# Fitting a minibinder to a 4Fe-4S ferredoxin

How can a small helical protein grip a surface crowded with arginines and lysines, yet broken by hydrophobic patches and exposed backbone? Burying nonpolar groups helps, but every polar group stripped of water needs a new partner. That was the problem posed by this site on a 4Fe-4S ferredoxin from Prosthecochloris.

Target: MSDTAKKRRRGRLTVPRKEIAWYPTIEPDACNSCCSCYDFCPKGVFASGEVEGLRRRPKMEVTQPYNCIVLCTACEKVCAAGAISFPKREDFERYVEYYE

Starting binder: SITVEEVVRLIREGGGDAEAAERAYRAFQEYLREGRDEMSRDEIRALWDALHAFIDVAAKNRDGPDFREILAIAREMMRMLLELFDDDN

Co-folded model of the target and the binder:
């Protein structure tokens, strides 16, 4: 049972994470501050930004871009305002390898 | 024992209501709990794609009474799937 809780690793990155420009982009003019992306993401990629006015809710910002999982696009689907986009998946597939 | 094909099907079909989402979740838990076998690249990709399809369906029904519960299930299944990758991902 030593290290029997070893993670069952089925995928890995071929280079350090910070060398991979995979993370969401938020269009601030489209963001409606609903916080769904923040509430959903298990990796803590998002946070509320600065308040722009007394009656305005802060826009969501990507504050931890490298916490985002390479090839994950789930928050884009969760964002009802359509404010989130990602790079093309096919340009990044080479960074993820799977164990046999 | 449950097969990856059955888990994928349940996940893809599960985003429409809370009972279907719970069935998918339990099936995914069972599959991972039984996992002495290594999963292939194709199997991991199929689970990943199924989860994104689940989230698509849930998002299209965001006004439904179960939306928050279904999304919480999606979040937990994503967390479980991410444990299959390197810690750096």
């Amino acid at each position: 049972m030593s290290d029997t809780a070893k993670k069952r690793r089925r995928g890995r990155l071929t280079v350090p994470r910070k060398e991979i420009a995979w993370y969401p982009t938020i269009e601030p003019d489209a963001c409606n501050s609903c916080c769904s992306c923040y509430d959903f993401c298990p990796k803590g990629v998002f946070a509320s930004g600065e308040v722009e006015g007394l009656r305005r809710r802060p826009k969501m910002e990507v504050t931890q871009p490298y916490n985002c999982i390479v090839l994950c696009t789930a928050c884009e689907k969760v964002c009802a305002a359509g404010a989130i986009s990602f790079p093309k998946r096919e340009d990044f597939e080479r960074y993820v390898e799977y164990y046999e | 024992s449950i097969t990856v094909e059955e888990v994928v099907r349940l996940i893809r079909e599960g985003g429409g209501d809370a009972e279907a989402a719970e069935r998918a979740y339990r099936a995914f838990q069972e599959y991972l709990r039984e996992g002495r076998d290594e999963m292939s690249r194709d199997e991991i990709r199929a689970l990943w794609d199924a989860l994104h399809a689940f989230i698509d369906v849930a998002a299209k029904n965001r006004d439904g009474p179960d939306f928050r519960e279904i999304l919480a299930i999606a979040r937990e299944m994503m967390r479980m799937l991410l444990e299959l990758f390197d810690d750096d991902n």

All structures and binding outcomes here were computed, and none was measured. Each design was made from, and compared with, the best so far, called the parent.

## G35P

The G35P variant was predicted to bind about as strongly as its parent and was not kept. Gly35, in the binder's second helix, only grazed the target's Arg8. The more rigid proline made no lasting contact, so little seemed at stake.

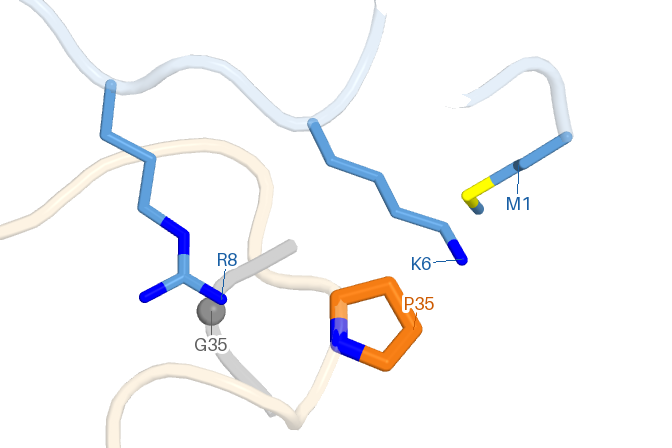
G35P near target Met1, Lys6 and Arg8, with the old side chain gray, the new one orange and target residues blue. Only one of the repeated predictions is pictured each time, with dashes for its possible hydrogen bonds; a bond that most other predictions lack is treated as absent in the text.

## D88N

With D88N, predicted affinity was neither gained nor lost. In the binder's tail, Asp88 brushed target Leu13 and Arg17. The neutral asparagine rested against Arg17 and hydrogen-bonded to the Tyr66 backbone, but binder Met78 lost touch with target Phe40. The parent stayed.

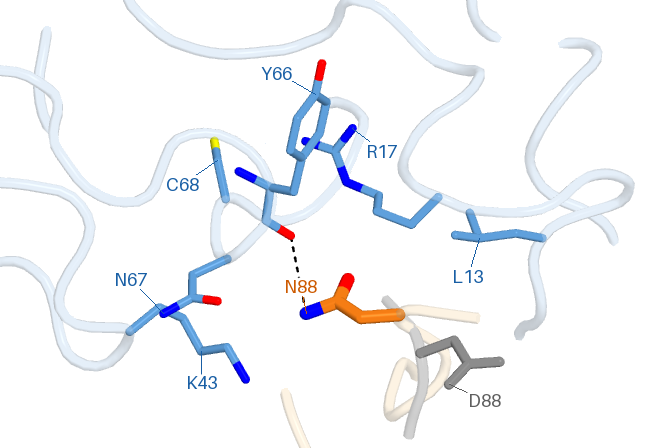
D88N with target Leu13, Arg17, Lys43 and Tyr66 to Cys68.

## E38D and F85H

Engineered into the parent, E38D and F85H preserved modelled binding, and neither was kept. The shorter acid at loop position 38 skimmed target Arg9 instead of Arg10. Histidine at 85 lay against target Gly11 and Tyr98 as phenylalanine had, suggesting that another flat ring could serve.

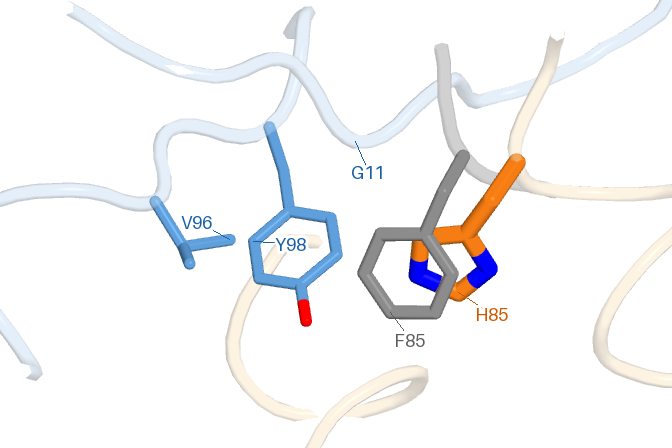
F85H beside target Gly11, Val96 and Tyr98.

## R68Y

R68Y was expected to be on par with the parent, which stayed. Neither arginine nor tyrosine at this fourth-helix position held a steady target contact, although binder Arg36 gained a backbone hydrogen bond to target Arg10.

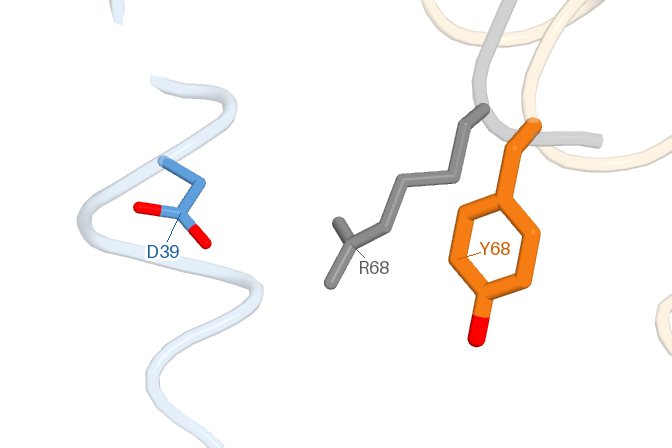
R68Y near target Asp39.

## R75M

The R75M variant was predicted to bind less strongly and was dropped. Arg75, in the fourth helix, lay across target Phe40 and Pro42 and hydrogen-bonded to the Phe40 backbone. Methionine kept that packing but could not donate the bond, a plausible cause of the loss.

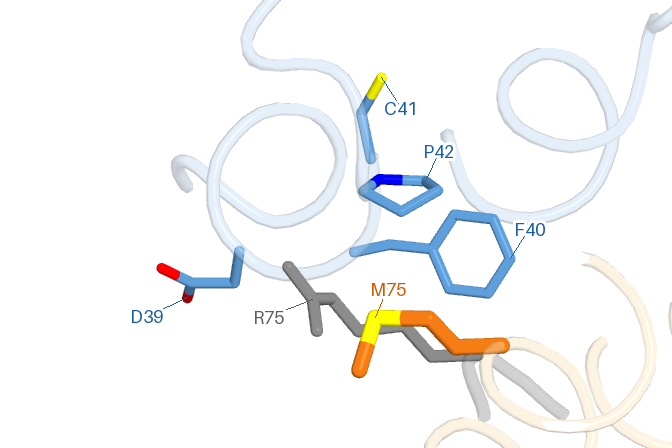
R75M against target Asp39 to Pro42.

## L71I

L71I left computed affinity about level and was not adopted. In the fourth helix, Leu71 touched target Phe40 and Val78, while isoleucine reached only Phe40. Binder His52 also let go of target Thr73, at no evident cost.

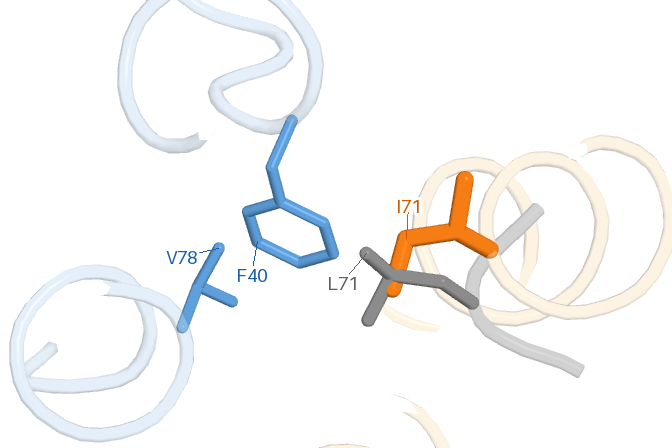
L71I with target Phe40 and Val78.

## R75I

Introducing R75I loosened predicted binding, so arginine stayed. The complex could not be modelled reliably, leaving no new contacts to read. Like methionine, isoleucine has no side-chain donor, consistent with this position needing to reach the target's backbone.

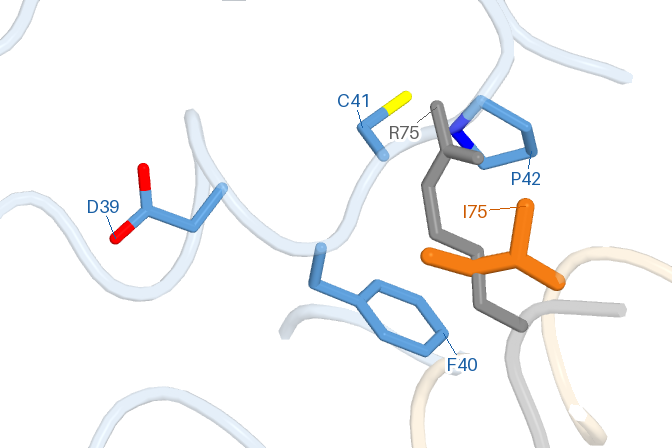
R75I with target Asp39 to Pro42.

## M39L and N89Q

M39L with N89Q was a predicted match for the parent, which remained. Loop residue Met39 had skimmed target Arg8 and Arg10, and leucine there hydrogen-bonded to Arg10 through its backbone. Terminal Asn89 had touched target Leu13 and bonded to the Val70 backbone, whereas glutamine found no stable partner. The gain and loss may have cancelled.

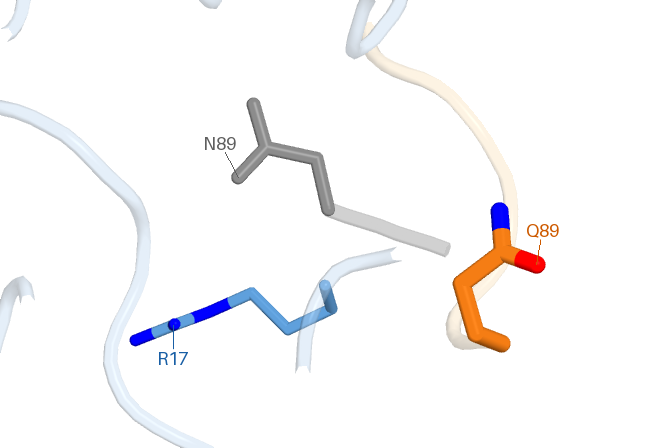
N89Q near target Arg17, with the old binder laid onto the new pose.

## M78A and E83F

The M78A and E83F variant was expected to bind more weakly and was discarded. In the fourth helix, Met78 had covered target Phe40, Pro42 and Cys72, while Glu83 had no steady partner. No trustworthy pose emerged, so a cavity left by alanine and trouble from the added phenylalanine both remained possible.

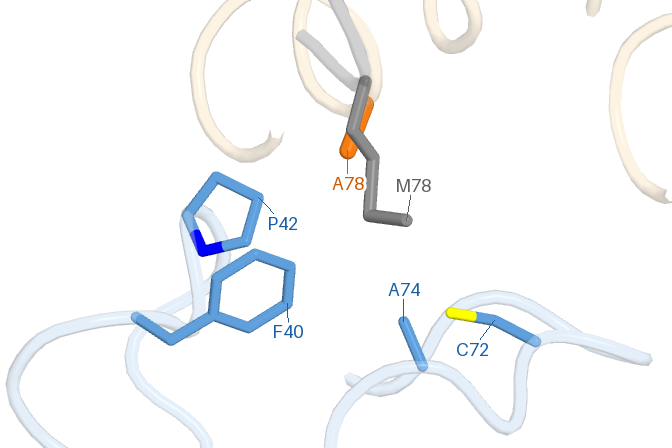
M78A with target Phe40, Pro42, Cys72 and Ala74.

## L71K and F85L

As a result of L71K and F85L, predicted affinity fell, and both were set aside. Lysine kept contact with target Phe40 but lost Val78. Leucine barely reached target Gly11 and Tyr98, where the ring had rested, and neighboring binder Leu84 lost its backbone hydrogen bonds to target Arg10 and Gly11. Either mutation could have been responsible.

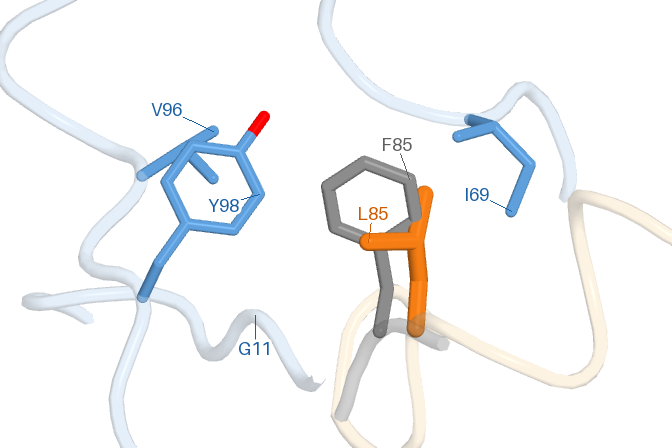
F85L with target Gly11, Ile69, Val96 and Tyr98.

## M78N

Placed in the parent, M78N greatly tightened modelled binding, and this design became the new parent. Of methionine's target partners, Phe40, Pro42 and Cys72, asparagine retained only Phe40. Around it, binder Ala74 met Phe40, Ile55 reached the target's own Ala74, and His52 moved its hydrogen bond from the backbone of target Thr73 to the side chain.

A shorter residue may have let the helices settle differently. Smallness was no guarantee, however, since alanine had fared poorly here alongside E83F.

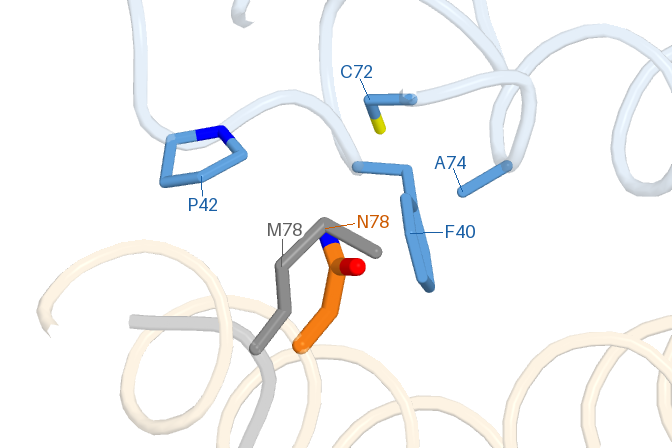
M78N with target Phe40, Pro42, Cys72 and Ala74.

## H52Y and L84R

H52Y with L84R was predicted to be a far poorer binder, so the parent stayed. In the third helix, tyrosine kept histidine's contacts with target Thr73, Ala74 and Lys77, but bonded to the Thr73 backbone instead of its side chain. Arg84 lost leucine's packing and backbone bond with target Arg10. Extra bulk at 52 or positive charge near the target's arginines could each have hurt.

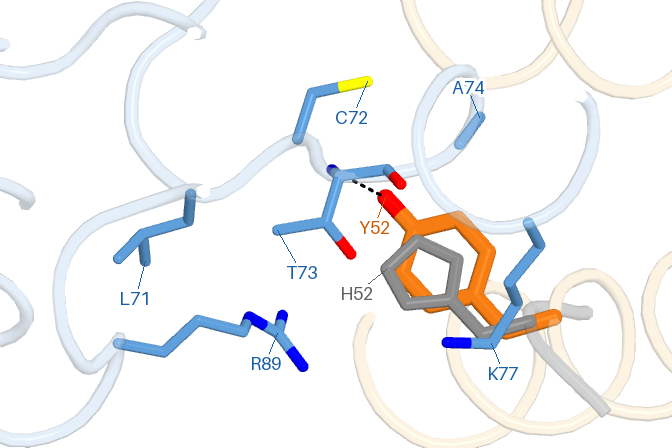
H52Y with target Leu71 to Ala74, Lys77 and Arg89.

## D56E

The D56E variant was predicted to bind more strongly and was carried forward. Asp56, in the third helix, scarcely reached target Lys77. Glutamate, one methylene longer, lay against it. That reach apparently outweighed the loss of binder Arg62's hydrogen bond to the target's Val78 backbone.

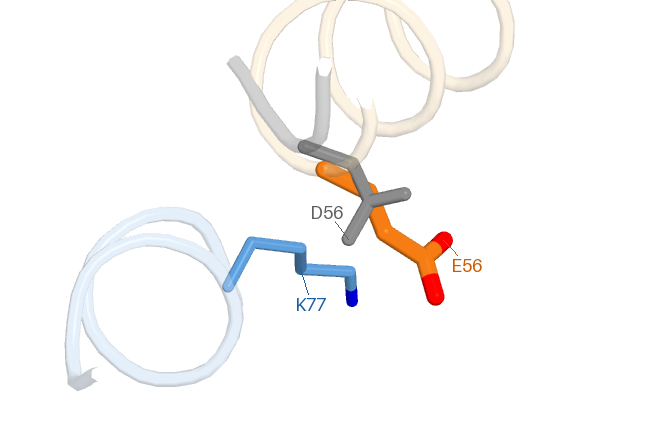
D56E beside target Lys77.

## H52Y and D87L

With H52Y and D87L, much predicted affinity was lost, and neither was retained. Tyrosine again bonded to the target's Thr73 backbone, and both it and binder Trp48 were out of contact with target Cys72. In the tail, leucine traded Asp87's salt bridges with target Arg9 and Lys43 for contacts with Arg12, Leu13, Ile69 and Val96. The two effects could not be separated.

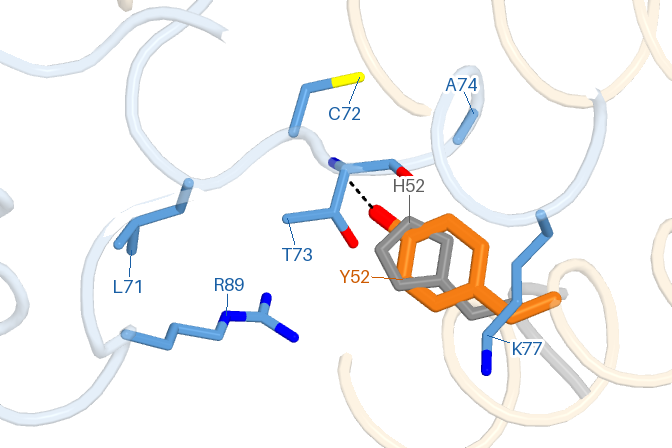
H52Y among target Leu71 to Ala74, Lys77 and Arg89.

## I55L

Built into the parent, I55L sharply loosened computed binding and was dropped. Both isomers touched target Phe40, Ala74 and Lys77 from the third helix, so their own contacts did not explain the result. Binder His52 lost target Cys72, hinting that the altered branching disturbed the local fit.

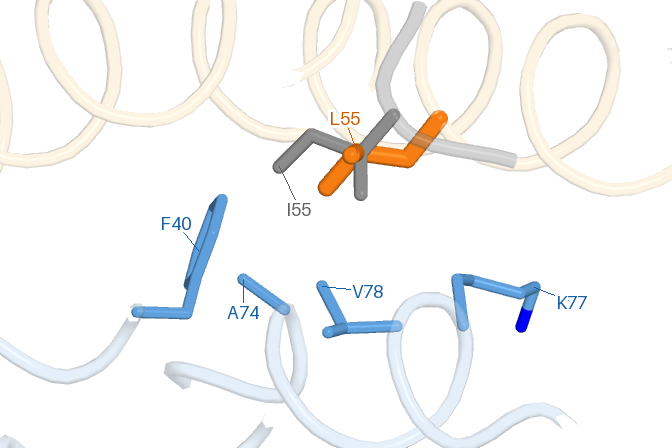
I55L against target Phe40, Ala74, Lys77 and Val78.

## H52Y and F85I

H52Y with F85I was expected to be much weaker than the parent, which was kept. Tyrosine bonded to the target's Thr73 backbone but no longer packed against Cys72 or Thr73. Isoleucine at 85 lost target Val96 and a backbone bond to Arg9. Tyr52 was common to three steep predicted declines, making its bulk a suspect, although it was never tested alone.

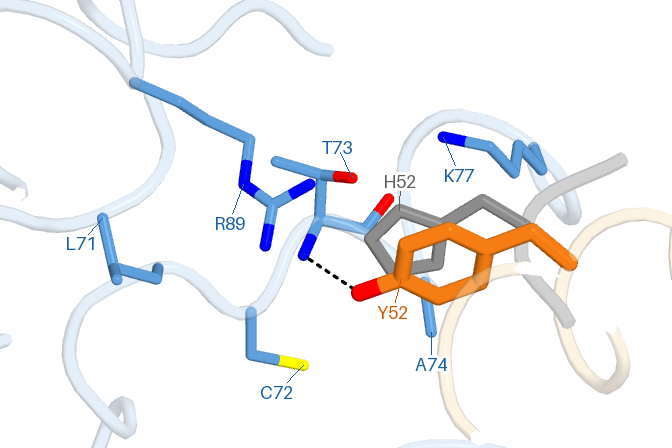
H52Y near target Leu71 to Ala74, Lys77 and Arg89.

## F67Y

The F67Y variant was predicted to bind less well and was not kept. Neither ring at this fourth-helix position held a target contact, so the interface offered no explanation. The added hydroxyl may have upset the binder's own packing.

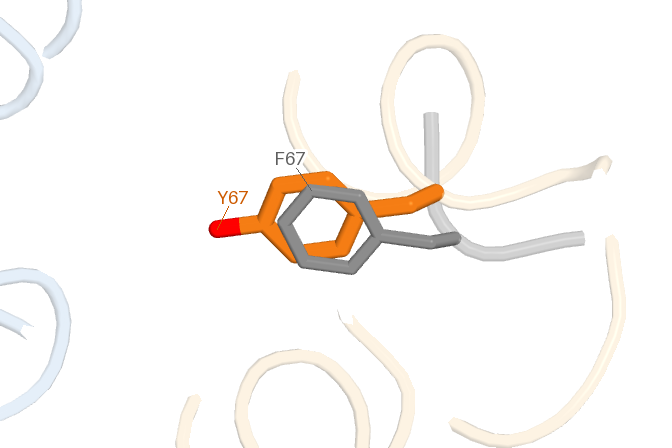
F67Y, with no target residue close enough to draw.

## E38K and H52L

Together, E38K and H52L raised predicted affinity, and both were kept. Lysine at 38 only grazed target Arg10, as glutamate had. Leucine gave up histidine's contacts with target Cys72 and Thr73, hydrogen bond included, but stayed against Ala74 and Lys77. Binder Glu56 now formed a salt bridge with Lys77, and Arg75 bonded to the target's Asp39 backbone. A compact nonpolar residue may suit position 52, though neither mutation was isolated.

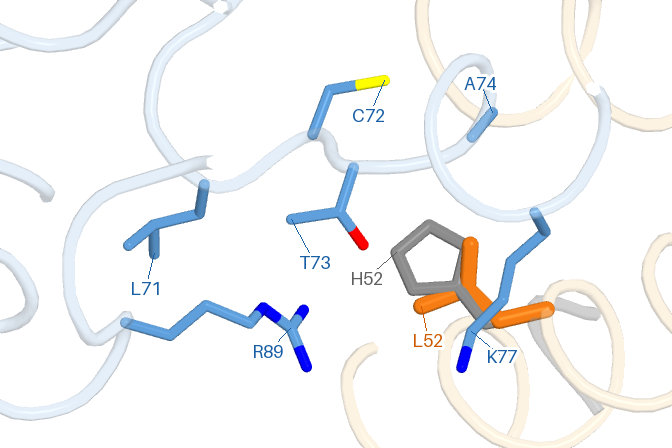
H52L with target Leu71 to Ala74, Lys77 and Arg89.

## What this target wants

The best design carried E38K, H52L, D56E and M78N. It had a confidently modelled interface and was predicted to bind far better than the start.

Final binder: SITVEEVVRLIREGGGDAEAAERAYRAFQEYLREGRDKMSRDEIRALWDALLAFIEVAAKNRDGPDFREILAIAREMNRMLLELFDDDN

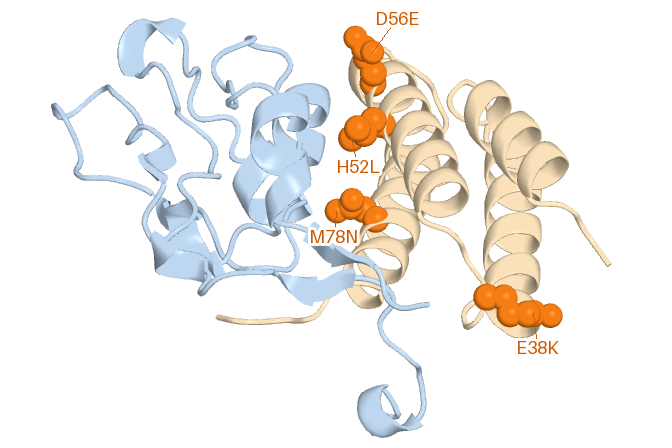
The final complex, with the target pale blue, the binder pale orange and the mutated side chains as orange spheres.

The predictions favored a closely fitted surface around target Phe40, Ala74 and Lys77. On the binder, that meant β-branched isoleucine at 55, a short amide at 78 and an aliphatic residue at 71, with leucine at 52 at least alongside Lys38. Position 75 did best with arginine, which could both cover Phe40 and donate to the nearby backbone.

The modelled interface also paired binder acids with target bases: the longer Glu56 with Lys77, Asp49 with Arg89 and Asp87 with Lys43. Binder Arg41 and Arg45 met target Glu93, and Trp48 covered target Leu71 and Cys72. Binder residues 84 to 86 followed the target's Arg9 to Gly11 backbone, with a flat ring at 85 against Tyr98.

The predictions argued against nonpolar replacements at 75, leucine at 55 and tyrosine at 67. Less certainly, because the evidence came from paired mutations, they also disfavored tyrosine at 52 and aliphatic side chains at 85.